Redesigning an antibody against a DUF3887 domain-containing protein

The starting design was an antibody Fv, a pair of heavy-chain and light-chain variable domains, set against the strands and helices of a DUF3887 domain-containing protein. All structures and outcomes here were predicted by computer, and none was tested in the lab.

Target sequence: MSRQAAFQRFGKPIDPRTGELMNTTPLSDGAELARSVIDDLVAGRWQLVSARFDPTMRKNLSDDALAAAWAQIAATSGAFESHGDPVVTRAADVTITNTPLSMEAGDYTARIAFRDDRTIAGLHILTEPTP

Starting design: VH: EVQLVQSGAEVKKPGSSVKVSCKASGGSFSNYPISWVRQAPGQGLEWMGVIIPIFGTPDYAQKFQGRVTITADESTSTAYMELSSLRSEDTAVYYCARRDDDDYLGGLAYWGQGTLVTVSS VL: NFMLTQPHSVSESPGKTVTISCTRSSGFLVVLVPQWYQQRPGSAPTTVIYRGDERPSGVPDRFSGSIDSSSNSASLTISGLKTEDEADYYCQSDEDFSYRVVFGGGTKLTVL

In silico complex, binder last:
């Protein structure tokens, strides 16, 4: 069955690597997940953030590294003020969330990738506004 | 598989601008960061900036801030890098490079073939 | 904002083992997650190690990577050296939470 035929028949594309139907919808609770991670991050609850990491993230991003990276952002831009509503999309096998962050002296985008099991596959704080 | 094909070599005069294209195929384009990296003759790799095509807003290395413009066109799956006010030291091979679809912490998995830009009088 | 320091050159005989170091400069920074690239003359770089110690499909298992997070350093080890391993090798990591890329200065490997 071709990718186009599978898409029209099932409303989903076929993963070219596995031949399985791809999940094309983001997690229905993706916005809530993103808000929860951001709330923990800005409150300094590093252990609650890292408890949600997938194995690759856990190997590569310690609680001390989270704390140090956030401290650098705060040193550059001042205190956290607020975050906006997450914009949630689907990209390949993850749910991507992009959430505006307002700091005293700068605006950022928190970009968080979630696996279908709701673990964090990626965590980035970008210097550009959310689109 | 992901492939990145860049525009051809260019010869430019000092003070002018160059715009290099990078057409992606074989994978998702819009959600994955594309970096631009240059390499002067006999020198190492130098990161210039990155764009996530769906956001359209690039992040630049400080050295190039004010001279570089990185853009992406989702409809053609093509990224662009424009460098203005060219100097002889901007003579280099310019690469586009992209991260893997499945690797959100990994490095630059896919590289274009490079575009030689020569800046001479 | 940090630097990655590599030896400028290393050399070794065919069949032997070489180790190329990559050391992050001082300062309090996020976890070093190094990638390693091989670049032959006239060609684009290609990945030989990513995520510090993982090998892409098609890269021989004589290439290995290691991380020593306590010293902010990583190593690329190439055993059973072959003449085709003669190339430039770059380590790379990202800044903080960003997609901003930092390259090491590169190491020229000569196989004598």
């Amino acid at each position: 069955m071709s990718r186009q035929a599978a898409f029209q028949r099932f409303g989903k594309p076929i993963d070219p690597r596995t031949g399985e139907l791809m999940n094309t919808t983001p997690l229905s609770d993706g916005a809530e997940l993103a808000r929860s991670v951001i709330d923990d991050l800005v409150a300094g609850r590093w252990q609650l953030v890292s408890a949600r990491f997938d194995p690759t993230m856990r190997k590569n991003l310690s609680d001390d590294a989270l704390a140090a990276a956030w401290a650098q952002i705060a040193a550059t831009s001042g205190a956290f003020e607020s975050h906006g509503d997450p914009v949630v999309t689907r990209a390949a096998d993850v749910t991507i969330t992009n959430t505006p962050l307002s700091m005293e002296a700068g605006d950022y985008t928190a970009r968080i990738a979630f696996r279908d099991d709701r673990t964090i596959a990626g965590l980035h704080i970008l210097t550009e506004p959310t689109p | 598989e992901v492939q990145l094909v860049q525009s051809g070599a260019e010869v430019k005069k000092p003070g002018s601008s160059v715009k290099v294209s990078c057409k992606a195929s074989g994978g998702s384009f819009s959600n994955y960061p594309i970096s631009w990296v240059r390499q002067a003759p006999g020198q190492g790799l130098e990161w210039m900036g990155v764009i996530i095509p769906i956001f359209g807003t690039p992040d630049y290395a400080q050295k190039f801030q004010g001279r570089v413009t990185i853009t992406a066109d989702e409809s053609t799956s093509t990224a662009y890098m424009e460098l203005s006010s060219l100097r002889s030291e901007d003579t280099a091979v310019y690469y586009c490079a992209r991260r893997d679809d499945d690797d959100y912490l990994g490095g630059l998995a896919y590289w274009g073939q490079g575009t030689l830009v020569t800046v001479s009088s | 904002n940090f630097m990655l320091t590599q030896p400028h050159s290393v050399s070794e005989s065919p069949g032997k083992t070489v180790t190329i170091s990559c050391t992050r400069s001082s300062g309090f920074l996020v976890v070093l997650v190094p990638q390693w690239y091989q670049q032959r003359p006239g060609s684009a770089p290609t990945t030989v190690i990513y995520r510090g110690d993982e090998r892409p499909s098609g890269v021989p298992d004589r290439f290995s990577g290691s991380i020593d997070s306590s010293s902010n350093s990583a190593s690329l080890t190439i055993s059973g050296l072959k003449t085709e391993d003669e190339a430039d090798y770059y380590c790379q990591s990202d800044e903080d939470f960003s997609y901003r890329v930092v390259f090491g200065g590169g190491t020229k490997l000569t196989v004598l």

Residues are numbered sequentially along each chain, not by an antibody convention. In heavy-chain CDR-H3, Tyr104 lay against target Val94 on a strand, while Leu105 met target Thr56 and Met57 on a helix. In light-chain CDR-L3, Phe97 reached both helix and strand residues, and Tyr99 hydrogen-bonded to target His124. Light-chain Asp53 formed a salt bridge with target Lys59. Each step below was made from, and compared with, the parent sequence, meaning the best design up to that point.

The first step put phenylalanine in place of heavy-chain Tyr104, and the prediction for binding was far better. Tyrosine had rested on target Val94 alone, whereas phenylalanine also reached target Ile96, Ala113, Ala121 and Gly122. These strand residues form a nonpolar patch, so shedding the hydroxyl probably let the ring settle in without burying a polar group. The replacement was carried forward.

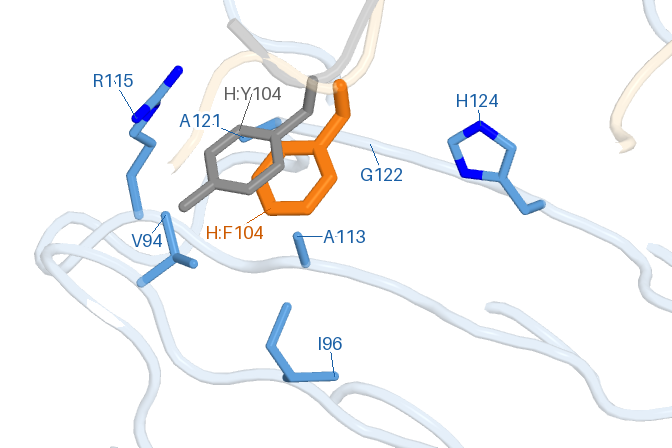
Phenylalanine (orange) in place of heavy-chain Tyr104 (gray), with target residues in blue, including Val94, Ile96, Ala113, Ala121 and Gly122. Dashes in these pictures mark polar contacts in a single prediction; only those that persist from model to model count as bonds in the text.

Alanine in place of light-chain Val31, in CDR-L1, was flagged for a predicted loss of affinity. Valine had leaned on target Leu61, but alanine only grazed target Asn60. A lone methyl group was presumably too short to keep the hydrophobic contact.

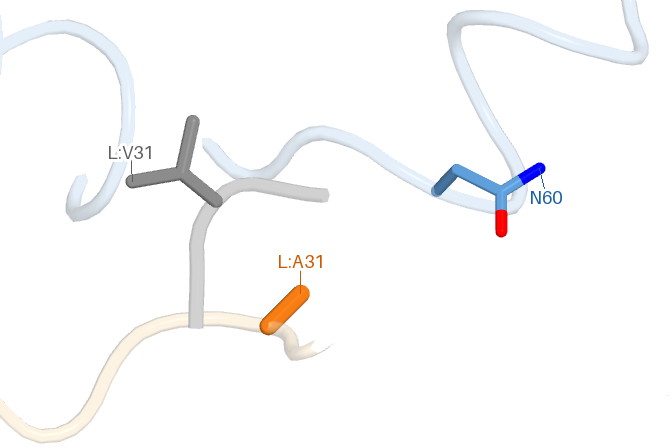
Alanine in place of light-chain Val31 near target Asn60, with the old binder laid onto the new pose.

Given tyrosine in place of heavy-chain Phe55, in CDR-H2, the variant was expected to fall short of the parent sequence in binding. Phenylalanine had touched target Asn98, Thr109 and Leu126. Tyrosine kept only the first of these, adding a hydrogen bond to it, which apparently did not repay the lost packing.

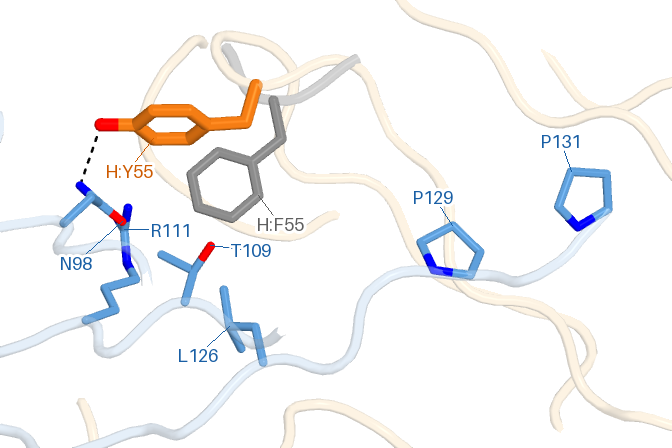
Tyrosine in place of heavy-chain Phe55, with target Asn98, Thr109, Arg111 and Leu126.

Aspartate in place of heavy-chain Phe104 amounted to a predicted downgrade to binding. The ring's contacts with the nonpolar strand patch vanished, aspartate found no lasting partner, and the antibody took a different pose. A short, charged side chain is costly to pull out of water, and this patch likely offered little in return.

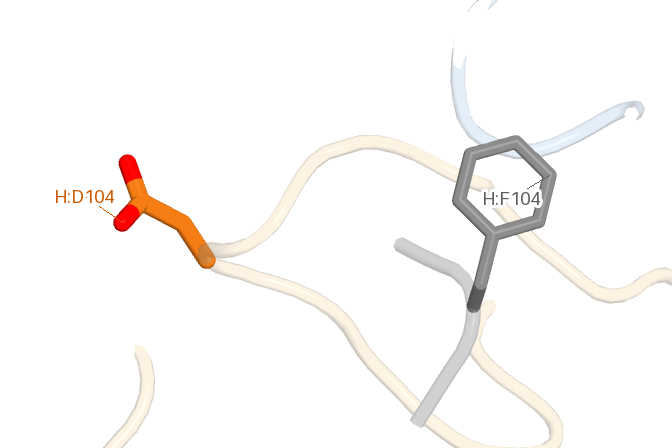
Aspartate in place of heavy-chain Phe104, with the old binder laid onto the new pose and no target residue close enough to draw.

For tyrosine in place of light-chain Phe97, the computed call was worse binding. Phenylalanine had contacted target Leu66, Ala69, His124 and Ile125, with a backbone-to-backbone hydrogen bond to that isoleucine. The variant docked differently, with tyrosine on the patch formerly held by heavy-chain Phe104, hydrogen-bonding to the backbone of target Ala121 and Gly122. The original site may have had no comfortable place for a hydroxyl.

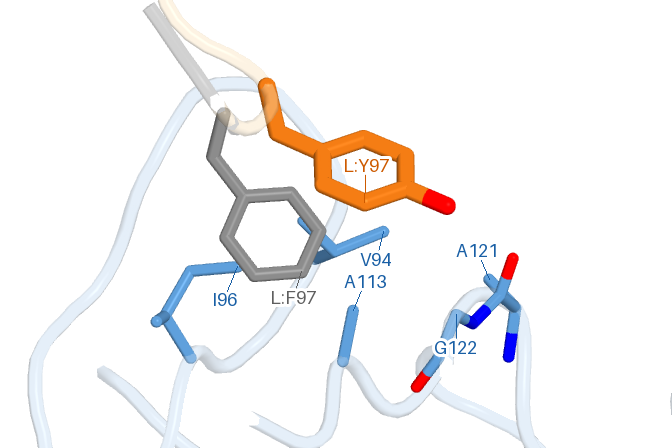
Tyrosine in place of light-chain Phe97 near target Val94, Ile96, Ala113, Ala121 and Gly122, with the old binder laid onto the new pose.

The next step combined isoleucine in place of heavy-chain Phe55 with asparagine in place of heavy-chain Leu105, and was flagged for a modelled drop in affinity. Isoleucine merely brushed target Asn98, Arg111 and Leu126, and asparagine traded leucine's packing against target Thr56, Met57 and Asn60 for glancing contacts. The pose shifted, and heavy-chain Phe104 lost target Gly122. Packing loosened at both sites, so neither replacement could be blamed alone.

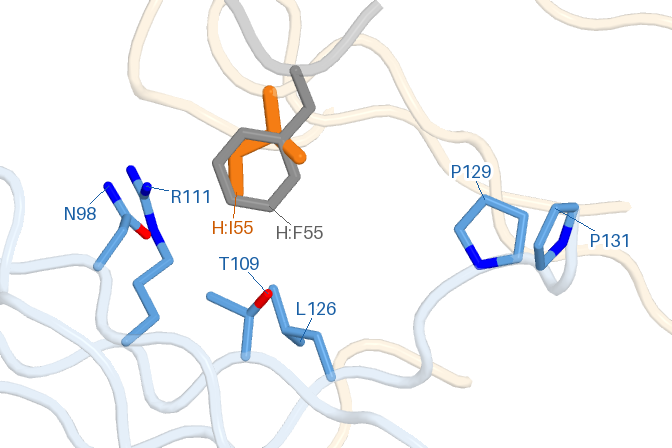
Isoleucine in place of heavy-chain Phe55, with target Asn98, Thr109, Arg111 and Leu126.

With valine in place of heavy-chain Tyr32, in CDR-H1, binding was expected to fall far below that of the parent sequence. Tyrosine had rested on target Ala91, at the end of a strand. Valine held no consistent contact, and the pose changed. That small lost contact hardly explained so large an effect; the ring may also have supported the antibody's own loops.

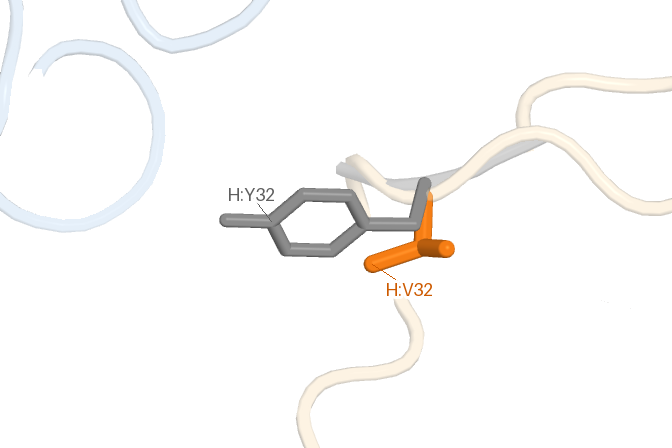
Valine in place of heavy-chain Tyr32, with the old binder laid onto the new pose and no target residue near enough to show.

Phenylalanine in place of heavy-chain Thr57, together with leucine in place of light-chain Phe97, was a predicted upgrade to binding. The new CDR-H2 ring lay against target Pro129, as threonine had. Leucine exchanged target Leu66 for Leu61 while keeping target Ala69, His124 and Ile125, including the backbone hydrogen bond. Aromatic rings often stack well on proline, and leucine may have fitted more easily between helix and strand, but neither replacement was tried alone. Both entered the parent sequence.

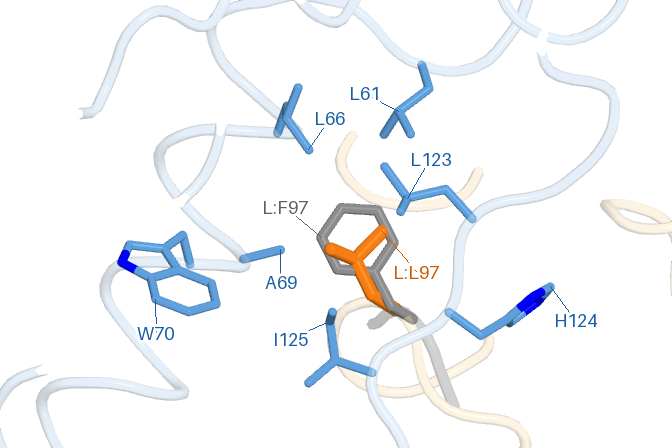
Leucine in place of light-chain Phe97, with target Leu61, Leu66, Ala69, His124 and Ile125.

For serine in place of heavy-chain Gly106 plus isoleucine in place of light-chain Val33, the prediction was worse binding. Neither glycine nor serine at the CDR-H3 position had a stable hold on the target, and isoleucine in CDR-L1 met target Asn60 just as valine had. The contacts did not explain the decline.

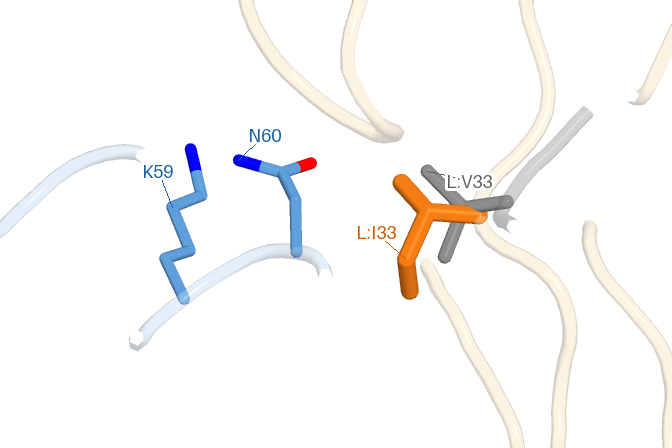
Isoleucine in place of light-chain Val33, with target Lys59 and Asn60.

Aspartate in place of heavy-chain Phe104, now tried in the updated parent sequence, was flagged for a large predicted loss of affinity. Aspartate stayed against target Gly122 and hydrogen-bonded to target His124, but gave up target Val94, Ala113 and Ala121. Light-chain Tyr99 also gained a hydrogen bond to target Arg111. The new polar contacts seemed a poor substitute for covering the nonpolar patch.

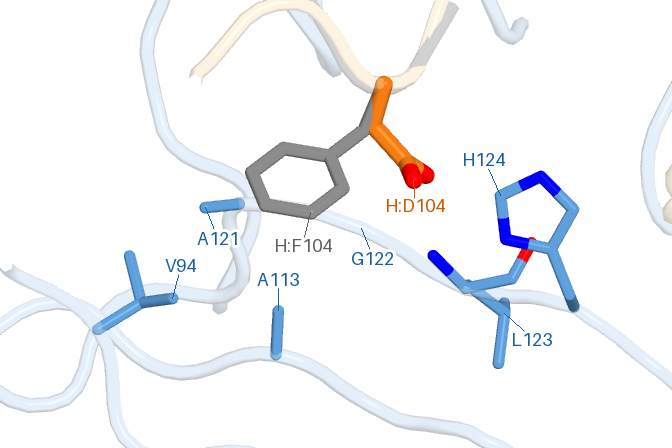
Aspartate in place of heavy-chain Phe104, with target Val94, Ala113, Ala121, Gly122 and His124.

Given glutamine in place of light-chain Arg51 and valine in place of light-chain Leu97, the variant was expected to bind far less well than the parent sequence. Arginine, in CDR-L2, had lain against target Thr56, and leucine had bridged target Leu61, Ala69, His124 and Ile125. The variant could not be placed reliably on the target, leaving no new contacts to interpret and no way to divide the blame.

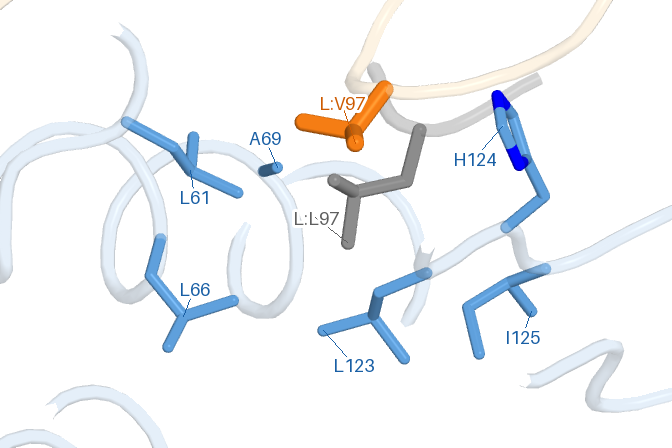
Valine in place of light-chain Leu97 near target Leu61, Ala69, His124 and Ile125, with the variant laid onto the earlier design's pose.

Asparagine in place of light-chain Ser98, in CDR-L3, came out as neutral for predicted binding. Both small polar residues only skimmed target His124, Ile125 and Leu126, which suggested that little depended on this side chain. Neighbouring light-chain Leu97 lost its packing against target Ile125 at no evident cost. The parent sequence kept its serine.

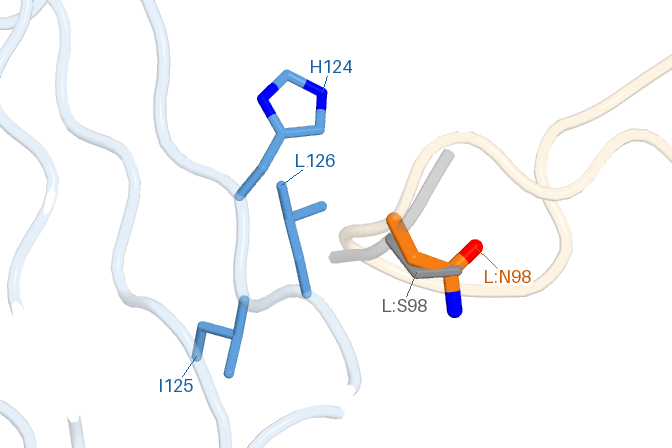
Asparagine in place of light-chain Ser98, with target His124, Ile125 and Leu126.

For glutamate in place of heavy-chain Phe55, the computed verdict was far worse binding. The ring had covered target Thr109 and Leu126, whereas glutamate lay against target Ile96 and hydrogen-bonded to target His124. The antibody shifted, and light-chain Val33 came off target Asn60. Like tyrosine and isoleucine before it, glutamate did not reproduce phenylalanine's packing, suggesting a preference for a flat, wholly nonpolar ring.

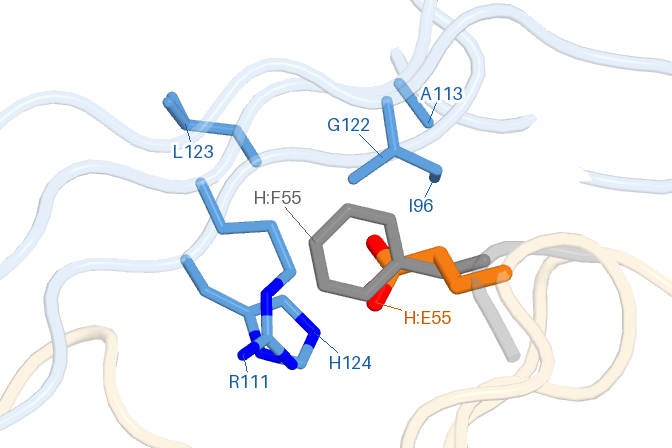
Glutamate in place of heavy-chain Phe55 near target Ile96, Arg111 and His124, with the old binder laid onto the new pose.

Glycine in place of light-chain Leu29, with isoleucine in place of light-chain Val33, was flagged as making little difference to predicted affinity. Neither leucine nor glycine engaged the target steadily, and isoleucine again preserved the contact with target Asn60. The pair was not kept. It hinted that serine at heavy-chain position 106 had caused the earlier decline, perhaps by restricting the loop, though no step isolated it.

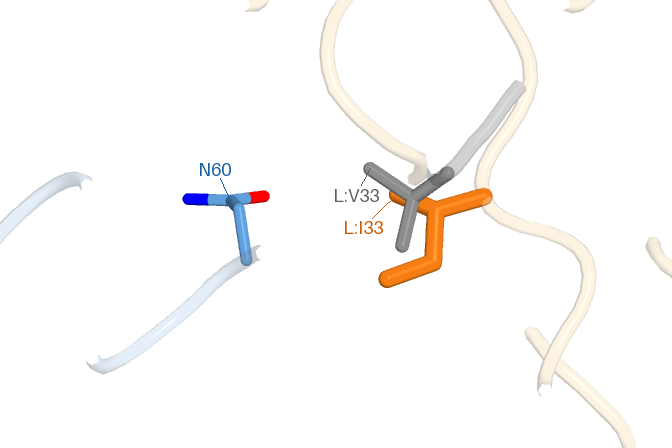
Isoleucine in place of light-chain Val33, beside target Asn60.

With serine in place of light-chain Tyr99, the variant was expected to trail the parent sequence in binding by a wide margin. Tyrosine had hydrogen-bonded to target His124 while pressing against it and target Leu126. Serine, probably too short for either job, made no persistent contact. The pose shifted, separating heavy-chain Asn31 from target Ala91 and heavy-chain Phe104 from target Ala113 and Ala121. Heavy-chain Glu74 gained a salt bridge to target Arg3, but light-chain Arg51 moved near the like charge of target Arg115.

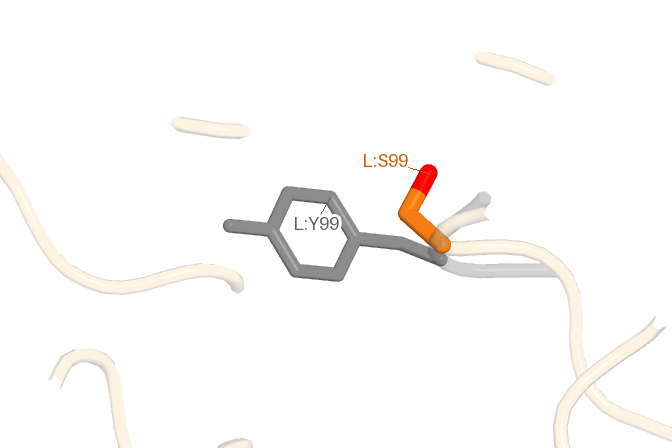
Serine in place of light-chain Tyr99, with the old binder laid onto the new pose and no target residue close enough to draw.

Proline in place of light-chain Val31, along with histidine in place of light-chain Ser98, amounted to a steep downgrade in modelled binding. Valine had only lightly touched target Asn60, Leu61 and Ala65, and serine had skimmed target His124, Ile125 and Leu126. No dependable pose emerged for the variant. Proline may have distorted CDR-L1, or histidine may have crowded the strand, but the contacts could not settle this.

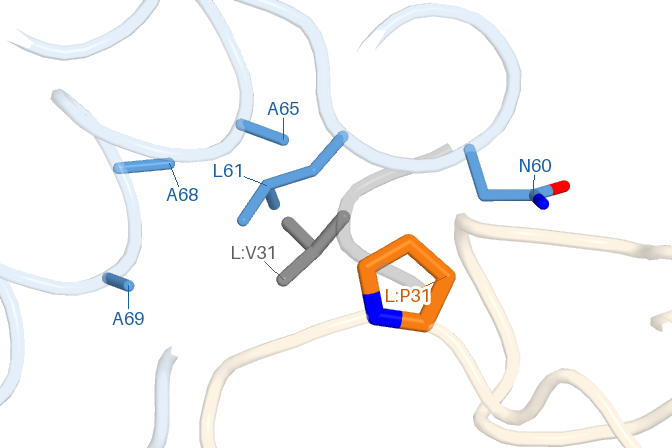
Proline in place of light-chain Val31, with target Asn60, Leu61, Ala65, Ala68 and Ala69.

The best design overall carried phenylalanine in place of heavy-chain Tyr104, phenylalanine in place of heavy-chain Thr57 and leucine in place of light-chain Phe97. It was predicted to bind far better than the starting design, with moderate confidence in its modelled interface.

Final design: VH: EVQLVQSGAEVKKPGSSVKVSCKASGGSFSNYPISWVRQAPGQGLEWMGVIIPIFGFPDYAQKFQGRVTITADESTSTAYMELSSLRSEDTAVYYCARRDDDDFLGGLAYWGQGTLVTVSS VL: NFMLTQPHSVSESPGKTVTISCTRSSGFLVVLVPQWYQQRPGSAPTTVIYRGDERPSGVPDRFSGSIDSSSNSASLTISGLKTEDEADYYCQSDEDLSYRVVFGGGTKLTVL

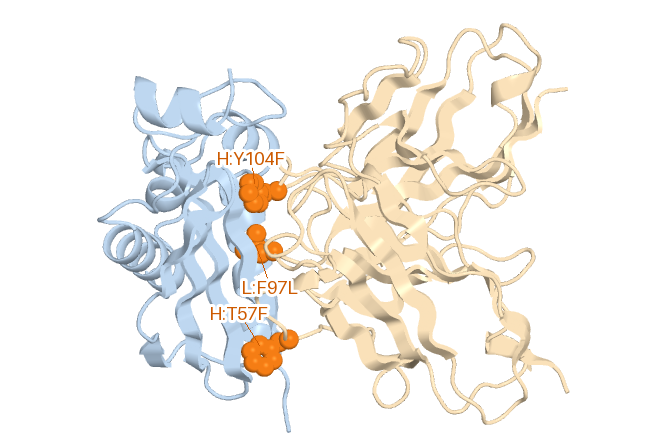
The whole final complex, with the target pale blue, the binder pale orange and the side chains that differ from the start as orange spheres.

The predictions favored a binder that covered this target's strands with nonpolar rings: heavy-chain Phe104 over target Val94, Ala113, Ala121 and Gly122, and heavy-chain Phe55 against target Thr109 and Leu126. They favored tyrosine at light-chain position 99, where it both packed and hydrogen-bonded with target His124. Light-chain Leu97, with its backbone bonded to target Ile125, and heavy-chain Phe57 on target Pro129 were favored as a pair. Along the target's helix, the best design had heavy-chain Leu105 on target Thr56, Met57 and Asn60, and light-chain Asp53 and Glu54 paired with target Lys59, although no step probed those salt bridges.

The predictions went against a hydroxyl or a negative charge at heavy-chain positions 55 and 104, against tyrosine at light-chain position 97, and against shrinking heavy-chain Tyr32, light-chain Val31 or light-chain Tyr99. Above all, they favored keeping nonpolar packing over trading it for a new hydrogen bond.